The starting design was a nanobody that the model could not seat in any definite way on its target, a ubiquitin-like domain-containing protein from Coriobacteriaceae. All structures and binding effects here were computed, and experiments might tell a different story.

Target sequence: MAKVMFDVLLPSTGRHYDFWVPEDMPMQQVSQLVAEAMQVAEPDYYEAAPDAALMYVPTGEIQEPSATAAEIGFTDGDAFVLV

Starting nanobody: EVQLLESGGGLVQAGDSLRLSCAASGRTSSLLQVGWFRQAPGKEREFVAAIRWERGDTYYADSVKGRFTISRDNAKNTVYLQMNSLKPEDTAIYYCAASEIYMKSGKISPKLMNYWGQGTQVTVSS

In silico complex, binder last:
């Protein structure tokens, strides 16, 4: 499986968005692509920044930039907050 | 890394048909969708059509619905855009683009595409 589904909360809307992302992509790149997609989807409520990040809800942590979903072991439905 | 190679552009008359091809190579298993965008002189690049790489779901801009068909040949890693009933207003540079992420119910935008082809010119004379 080359892709995983993340459940991403955008705090400014209080809504959850489903993203499919590659398991072997560095999390820094994943975060930037998610942020850009969110800005397109919610331009009145979100502006993508270079330091945008996905915080993993169960731990409250932001992953190492070079780590991948496959290396960490994220699976479909894992919950994140876009900060 | 993914490379996209377009082909099939040309000069045709109004009412004619044309088929564009986009051959994907490299790490194509990472792709979630492939699509076509176009840019007419003096205008912004706009969405034309997209196909979800794995599931085959298709999406079209209103201006091309019923006239253009996007399809995929899985064995060749190639996406096609069949353009029927061409009009002068379809004249543009057509770009193949691909994305490694997919947002459910998300707007299809050039900003979401992380791979782009070089573009192929389609000119429709009246």
């Amino acid at each position: 499986m080359a892709k995983v589904m993340f459940d991403v909360l955008l705090p400014s809307t209080g809504r959850h968005y489903d993203f499919w992302v590659p398991e072997d992509m560095p999390m820094q790149q994943v975060s930037q692509l998610v942020a850009e997609a969110m800005q397109v989807a919610e331009p009145d409520y979100y502006e993508a920044a270079p330091d945008a990040a996905l915080m993993y809800v169960p731990t409250g942590e932001i992953q190492e930039p070079s780590a991948t979903a496959a290396e960490i072991g994220f699976t479909d439905g894992d919950a994140f907050v876009l900060v | 890394e993914v490379q996209l190679l377009e082909s099939g552009g040309g000069l045709v008359q109004a009412g004619d048909s044309l088929r564009l091809s986009c051959a994907a190579s490299g790490r194509t298993s990472s792709l979630l969708q492939v699509g076509w965008f176009r840019q007419a002189p003096g205008k912004e690049r706009e969405f034309v059509a997209a196909i979800r790489w794995e599931r085959g779901d298709t999406y079209y801009a209103d201006s091309v619905k019923g006239r253009f068909t996007i399809s995929r040949d899985n064995a060749k890693n190639t996406v096609y855009l069949q353009m029927n009933s061409l009009k002068p207003e379809d004249t543009a540079i057509y770009y193949c683009a691909a994305s490694e992420i997919y947002m459910k119910s998300g707007k299809i935008s050039p900003k979401l595409m992380n791979y782009w082809g070089q573009g192929t010119q389609v000119t429709v004379s009246s």

Residues are numbered sequentially along each chain, not by an antibody scheme. Every mutation was in the nanobody, and each candidate was built from and compared with the running best.

The first candidate combined Arg27Leu in CDR1 with Ile101Leu and Tyr102Arg in CDR3, none of which had known contacts to begin with. Predicted binding was weaker. The nanobody still had no reliable placement, so contacts could not explain the drop.

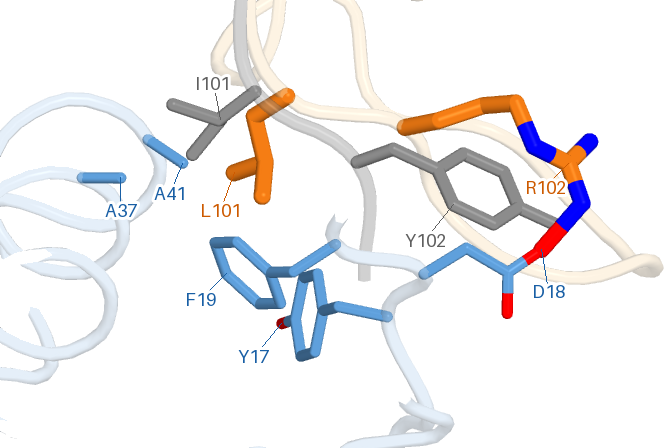
Ile101Leu and Tyr102Arg near target Tyr17, Phe19 and Ala37, with the old binder overlaid on the new pose (old side chains gray, new ones orange, target residues blue). Here and below, any dashes link polar atoms that lie close in one sampled model; the discussion ignores those that don't recur across predictions.

Ile101Val shortened that same isoleucine by one carbon. Predicted affinity rose, and this became the running best. The nanobody now had a defined pose, with Val101 against target Val21, in a strand, and Leu33, in a helix. A branched hydrophobic residue plausibly suited this greasy junction, though it was unclear why the smaller one helped.

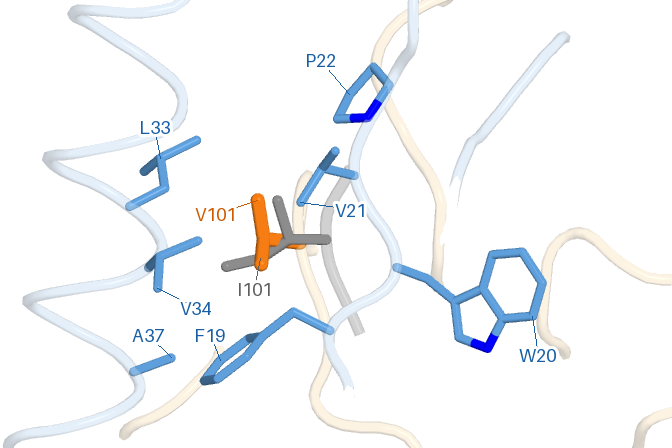
Ile101Val with target Phe19, Val21 and Leu33.

Next came Leu32Val and Met103Leu. Leu32, in CDR1, had rested on target Lys3, Trp20, Val21 and Pro22, and Met103, in CDR3, on target Tyr17, Phe19 and Ala41. Predicted binding was far weaker, and the pose became uncertain. Both replacements had less reach, and either could have loosened the packing.

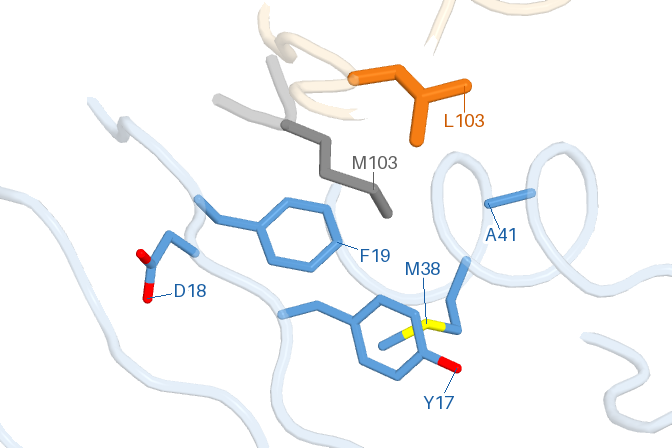
Met103Leu, overlaid on the earlier pose, with target Tyr17, Phe19 and Ala41.

Leu112Met changed a CDR3 residue that lay against Ala37 and Val40 of the target helix. Predicted affinity fell sharply, and no dependable pose remained. Methionine is also hydrophobic, so leucine's compact, branched shape may have been what fitted these small side chains.

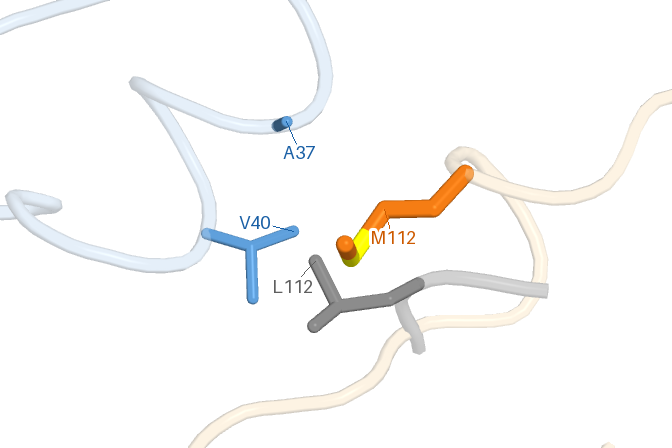
Leu112Met with target Ala37 and Val40.

Another candidate carried Ser30Gly, Tyr102Leu and Leu112Phe. Ser30, in CDR1, had grazed target Met1, Pro22 and Met25. Tyr102 had leaned on target Trp20 and hydrogen-bonded to it backbone to backbone, while Leu112 met the helix. By the model, this candidate was much less likely to bind. Its placement was unresolved, and no single mutation could be blamed.

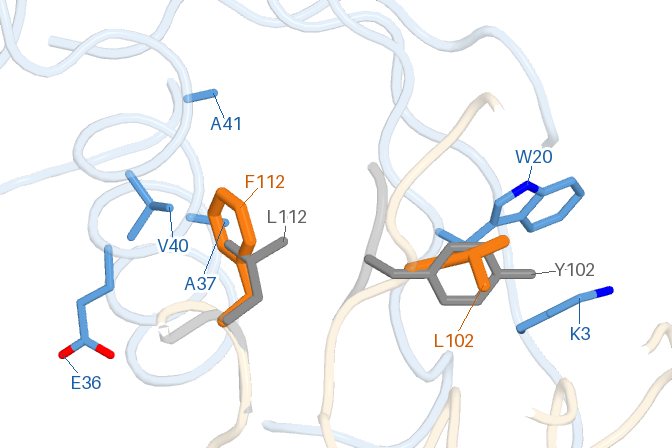
Tyr102Leu and Leu112Phe, overlaid on the earlier pose, with target Trp20, Ala37 and Val40.

Glu54Asp and Lys104Arg each preserved a charge. Glu54, in CDR2, had formed a salt bridge with target Lys3, and Lys104, in CDR3, had packed against target Asp18 with a hydrogen bond between their backbones. Predicted binding was greatly reduced, and the model could no longer place the nanobody. The earlier contacts offered no clear explanation.

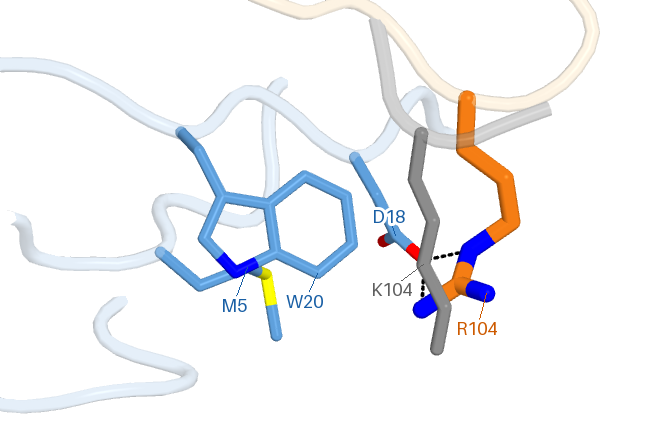
Lys104Arg with target Met5, Asp18 and Trp20.

Glu54Asp was then combined with Ser30Trp and Leu31Ile. Glu54 had paired with target Lys3, whereas Ser30 and Leu31 had only skimmed the target, both near Met1. Predicted binding was far stronger, and all three mutations entered the running best. Trp30 spread over target Pro22, Asp24, Met25 and Pro26 and hydrogen-bonded to Asp24, while Ile31 and Asp54 made no lasting contact. Elsewhere, Lys104 reached target Trp20 and Val101 lost target Val21. A broad ring covering this loop was a plausible source of the gain, although the three mutations were not separated.

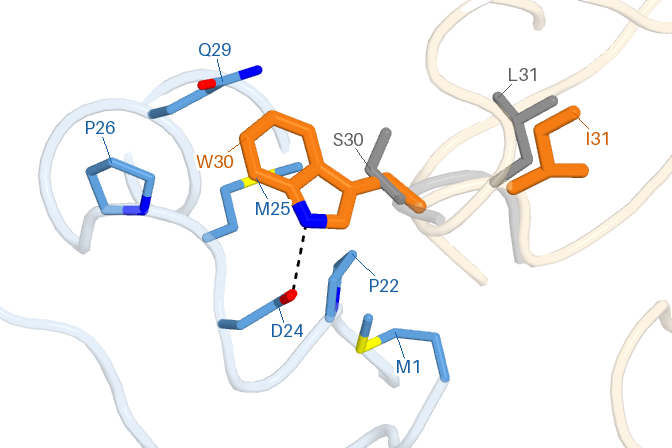
Ser30Trp and Leu31Ile with target Pro22, Asp24, Met25 and Pro26.

Ser29Tyr enlarged a CDR1 residue that had just brushed target Met1. Predicted affinity fell. Tyr29 and Trp30 both packed against Met1, but Trp30 lost its hydrogen bond to target Asp24 and Lys104 left target Trp20. The added bulk may have nudged Trp30 out of a better position.

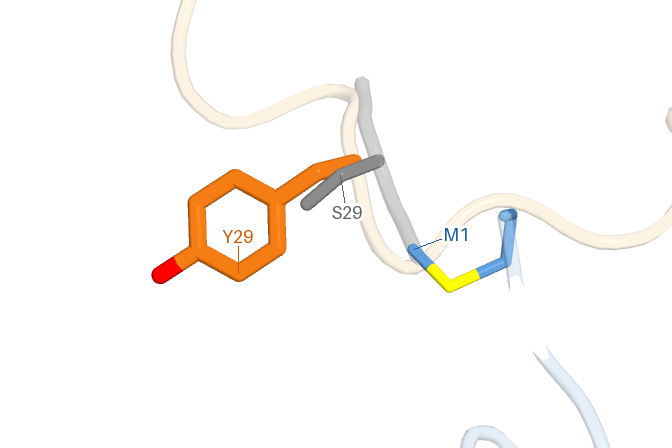
Ser29Tyr with target Met1.

Trp30Asp, Ser99Ala and Met103Leu were tried together. Trp30 had covered the target loop and Met103 the patch around target Phe19, while Ser99, in CDR3, had no regular partner. Predicted binding was much weaker, with no trustworthy pose. Aspartate would have removed the ring and put a negative charge near target Asp24, a likely but unproven cause.

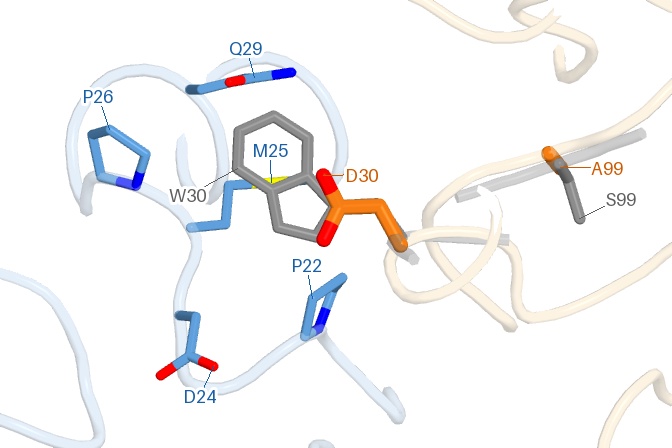
Trp30Asp and Ser99Ala with target Pro22, Asp24 and Met25.

Trp30Phe, Met103Phe and Lys111Leu altered the same two contact residues along with Lys111, a CDR3 residue resting on target Val40. Predicted affinity dropped steeply, and the pose was lost. Three contacts had changed at once, leaving the cause open.

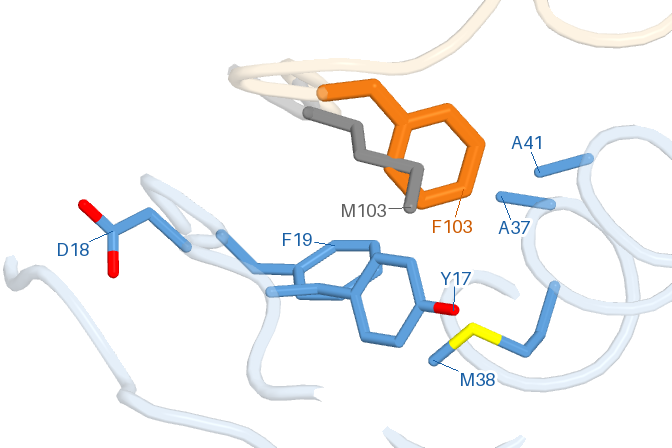
Met103Phe with target Tyr17, Phe19 and Ala41.

Trp30Phe was then made alone, replacing the ring that spanned target Pro22 to Pro26. Predicted binding was reduced. Phe30 kept target Pro22, Asp24 and Met25 but lost Pro26 and the hydrogen bond, and Lys104 slipped off target Trp20. Phenylalanine is smaller and lacks tryptophan's ring NH, which probably accounted for the cost.

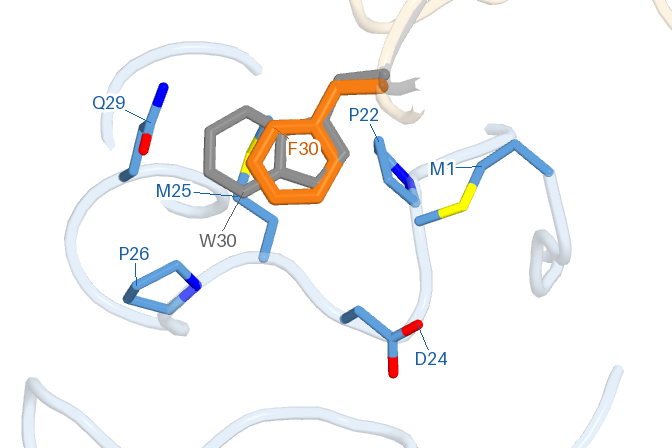
Trp30Phe with target Pro22, Asp24, Met25 and Pro26.

Arg55Ser came paired with Val101Ile. Arg55, in CDR2, had no consistent contact, and Val101 by now touched only target Leu33. Predicted binding was improved, and both mutations were carried forward. Ile101 reached target Phe19, Val21, Leu33 and Val34, Ser55 stayed clear of the target, and Lys104 lost target Trp20. Fuller packing between strand and helix may have helped, but so might removing the arginine.

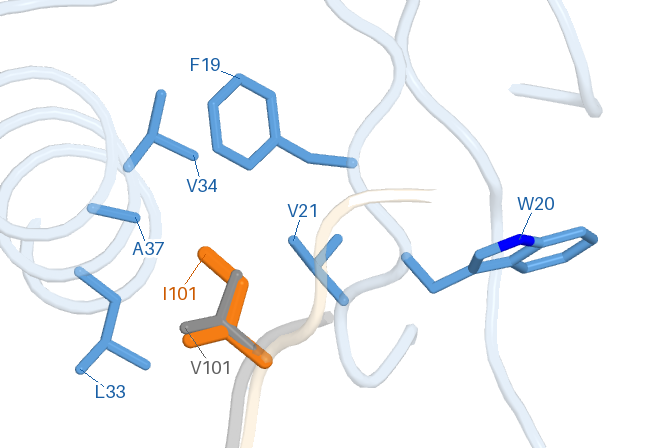
Val101Ile with target Phe19, Val21, Leu33 and Val34.

Leu32Val, by itself this time, shortened the residue lying across target Lys3, Trp20, Val21 and Pro22. The model rated it far less likely to bind. Val32 retained only Lys3, suggesting that leucine's length was needed to reach the hydrophobic stretch of strand.

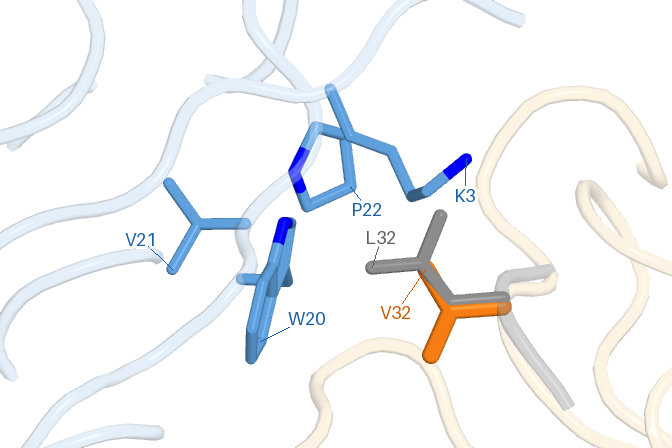
Leu32Val with target Lys3, Trp20, Val21 and Pro22.

Trp30Ile replaced the tryptophan on the target loop, which by then also touched target Gln29. Predicted binding was far weaker, and the placement became doubtful. Hydrophobicity alone was apparently no substitute for a broad, flat ring.

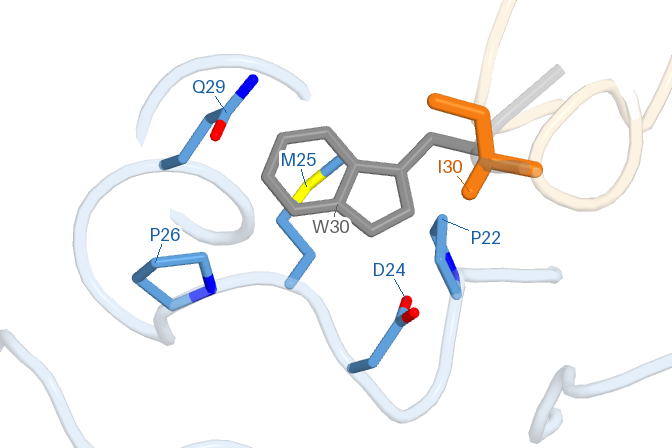
Trp30Ile with target Pro22, Asp24, Met25, Pro26 and Gln29.

Tyr102Ile changed the residue that packed against target Trp20 and bonded to its backbone. Predicted affinity rose, making this the running best. Ile102 kept both interactions, so the contacts did not explain the gain. Isoleucine branches close to the backbone and favors extended conformations, which may have steadied CDR3 along the target strand.

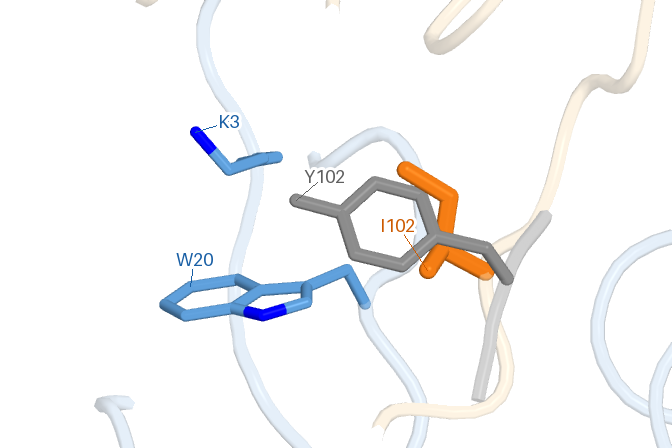
Tyr102Ile with target Lys3 and Trp20.

Trp30Phe and Met103Leu revisited the contacts with the target loop and with target Tyr17, Phe19 and Ala41. Predicted binding was essentially unchanged, and the running best stood. Phe30 lost target Pro26, Gln29 and the hydrogen bond, Leu103 kept only target Phe19, and Ile101 gained target Ala37. Both mutations had appeared in poorer candidates, so the interface may have become more forgiving.

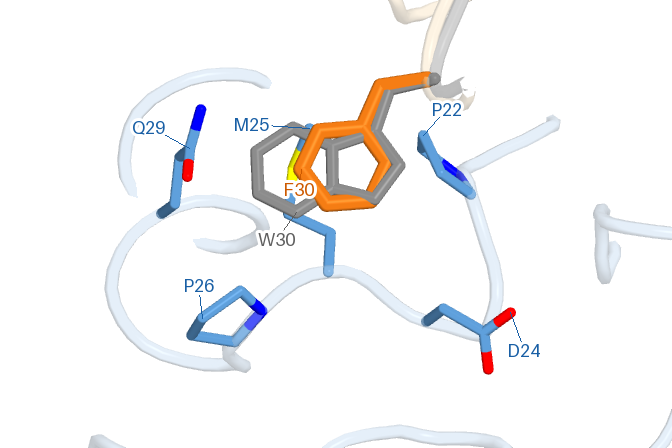
Trp30Phe with target Pro22, Asp24, Met25 and Pro26.

Lys104Arg was tried singly, at the residue whose backbone bonded to target Asp18. Predicted affinity stayed about level, and the mutation was not kept. Arg104 preserved that bond, added a salt bridge with Asp18 and touched target Met5. Exposed salt bridges often gain little because they compete with water, which may have applied here.

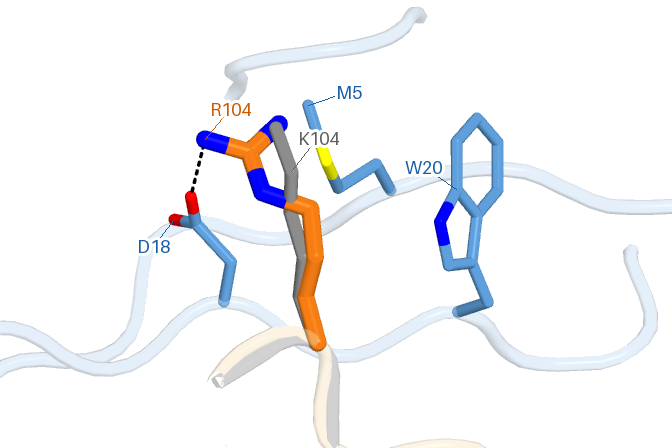
Lys104Arg with target Met5 and Asp18.

Ile101Val again trimmed the side chain touching target Phe19, Val21 and Leu33. Predicted binding was about the same, so isoleucine stayed. Val101 held Phe19 and Leu33 but lost Val21. Either residue evidently served in this setting, which suggested that Arg55Ser may have contributed to the earlier paired gain.

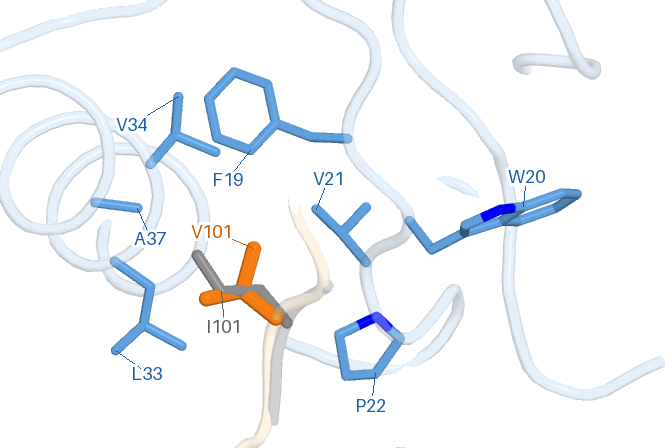
Ile101Val with target Phe19, Val21 and Leu33.

Asp54Thr, Ile101Tyr and Leu112Gly were made together. Asp54 by now formed a salt bridge with target Lys3, Ile101 sat between strand and helix, and Leu112 lay on target Ala37 and Val40. Predicted binding was weaker. Thr54 hydrogen-bonded to Lys3 and touched target Met1, Tyr101 exchanged target Val21 for Ala37, and Gly112 made no stable contact. Losing the charge pair or the helix packing could have been responsible, as could the bulkier tyrosine.

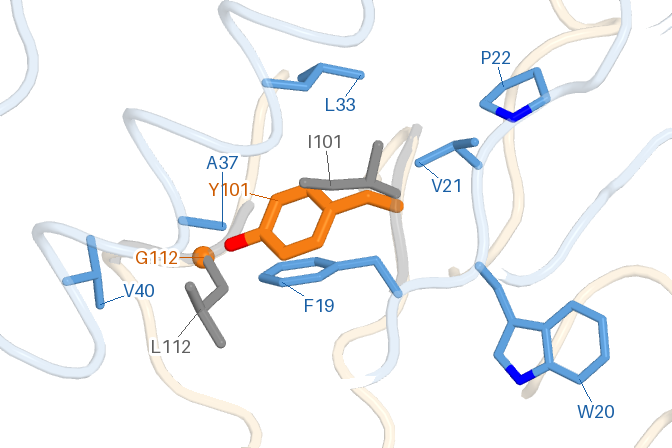
Ile101Tyr and Leu112Gly with target Phe19, Leu33, Ala37 and Val40.

The best design overall was the one produced by Tyr102Ile. It differed from the start by Ser30Trp, Leu31Ile, Glu54Asp, Arg55Ser and Tyr102Ile, with position 101 back at isoleucine. Its predicted binding was far stronger than the start's, and its interface was modelled with confidence.

Best design: EVQLLESGGGLVQAGDSLRLSCAASGRTSWILQVGWFRQAPGKEREFVAAIRWDSGDTYYADSVKGRFTISRDNAKNTVYLQMNSLKPEDTAIYYCAASEIIMKSGKISPKLMNYWGQGTQVTVSS

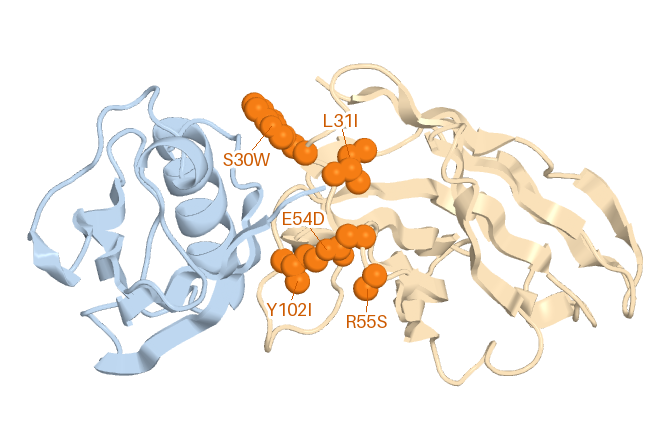
The whole complex, with the target pale blue, the binder pale orange and side chains that differ from the start as orange spheres.

The predictions favored a binder that laid CDR3 along the target strand and gripped the neighboring loop and helix with hydrophobic side chains. In CDR1, they favored tryptophan at 30, covering target Pro22 to Pro26 and bonding to Asp24, and leucine at 32, reaching target Trp20 to Pro22. In CDR3, they favored isoleucine or valine at 101 against target Phe19 and Leu33, isoleucine at 102 against target Trp20, and leucine at 112 on target Ala37 and Val40. The backbones of 102 and 104 bonded to target Trp20 and Asp18, and 104 could be lysine or arginine in the best design. Methionine at 103 beside target Phe19 and an acid at 54 facing target Lys3 rounded out the main contacts, though neither was tested alone.

The clearest things to avoid, by the model, were shortening Leu32, replacing Trp30 with a non-aromatic residue, exchanging Leu112 for methionine and adding bulk at 29. Extra contacts did not by themselves raise predicted affinity, and the same mutation could fare differently as the surrounding design changed.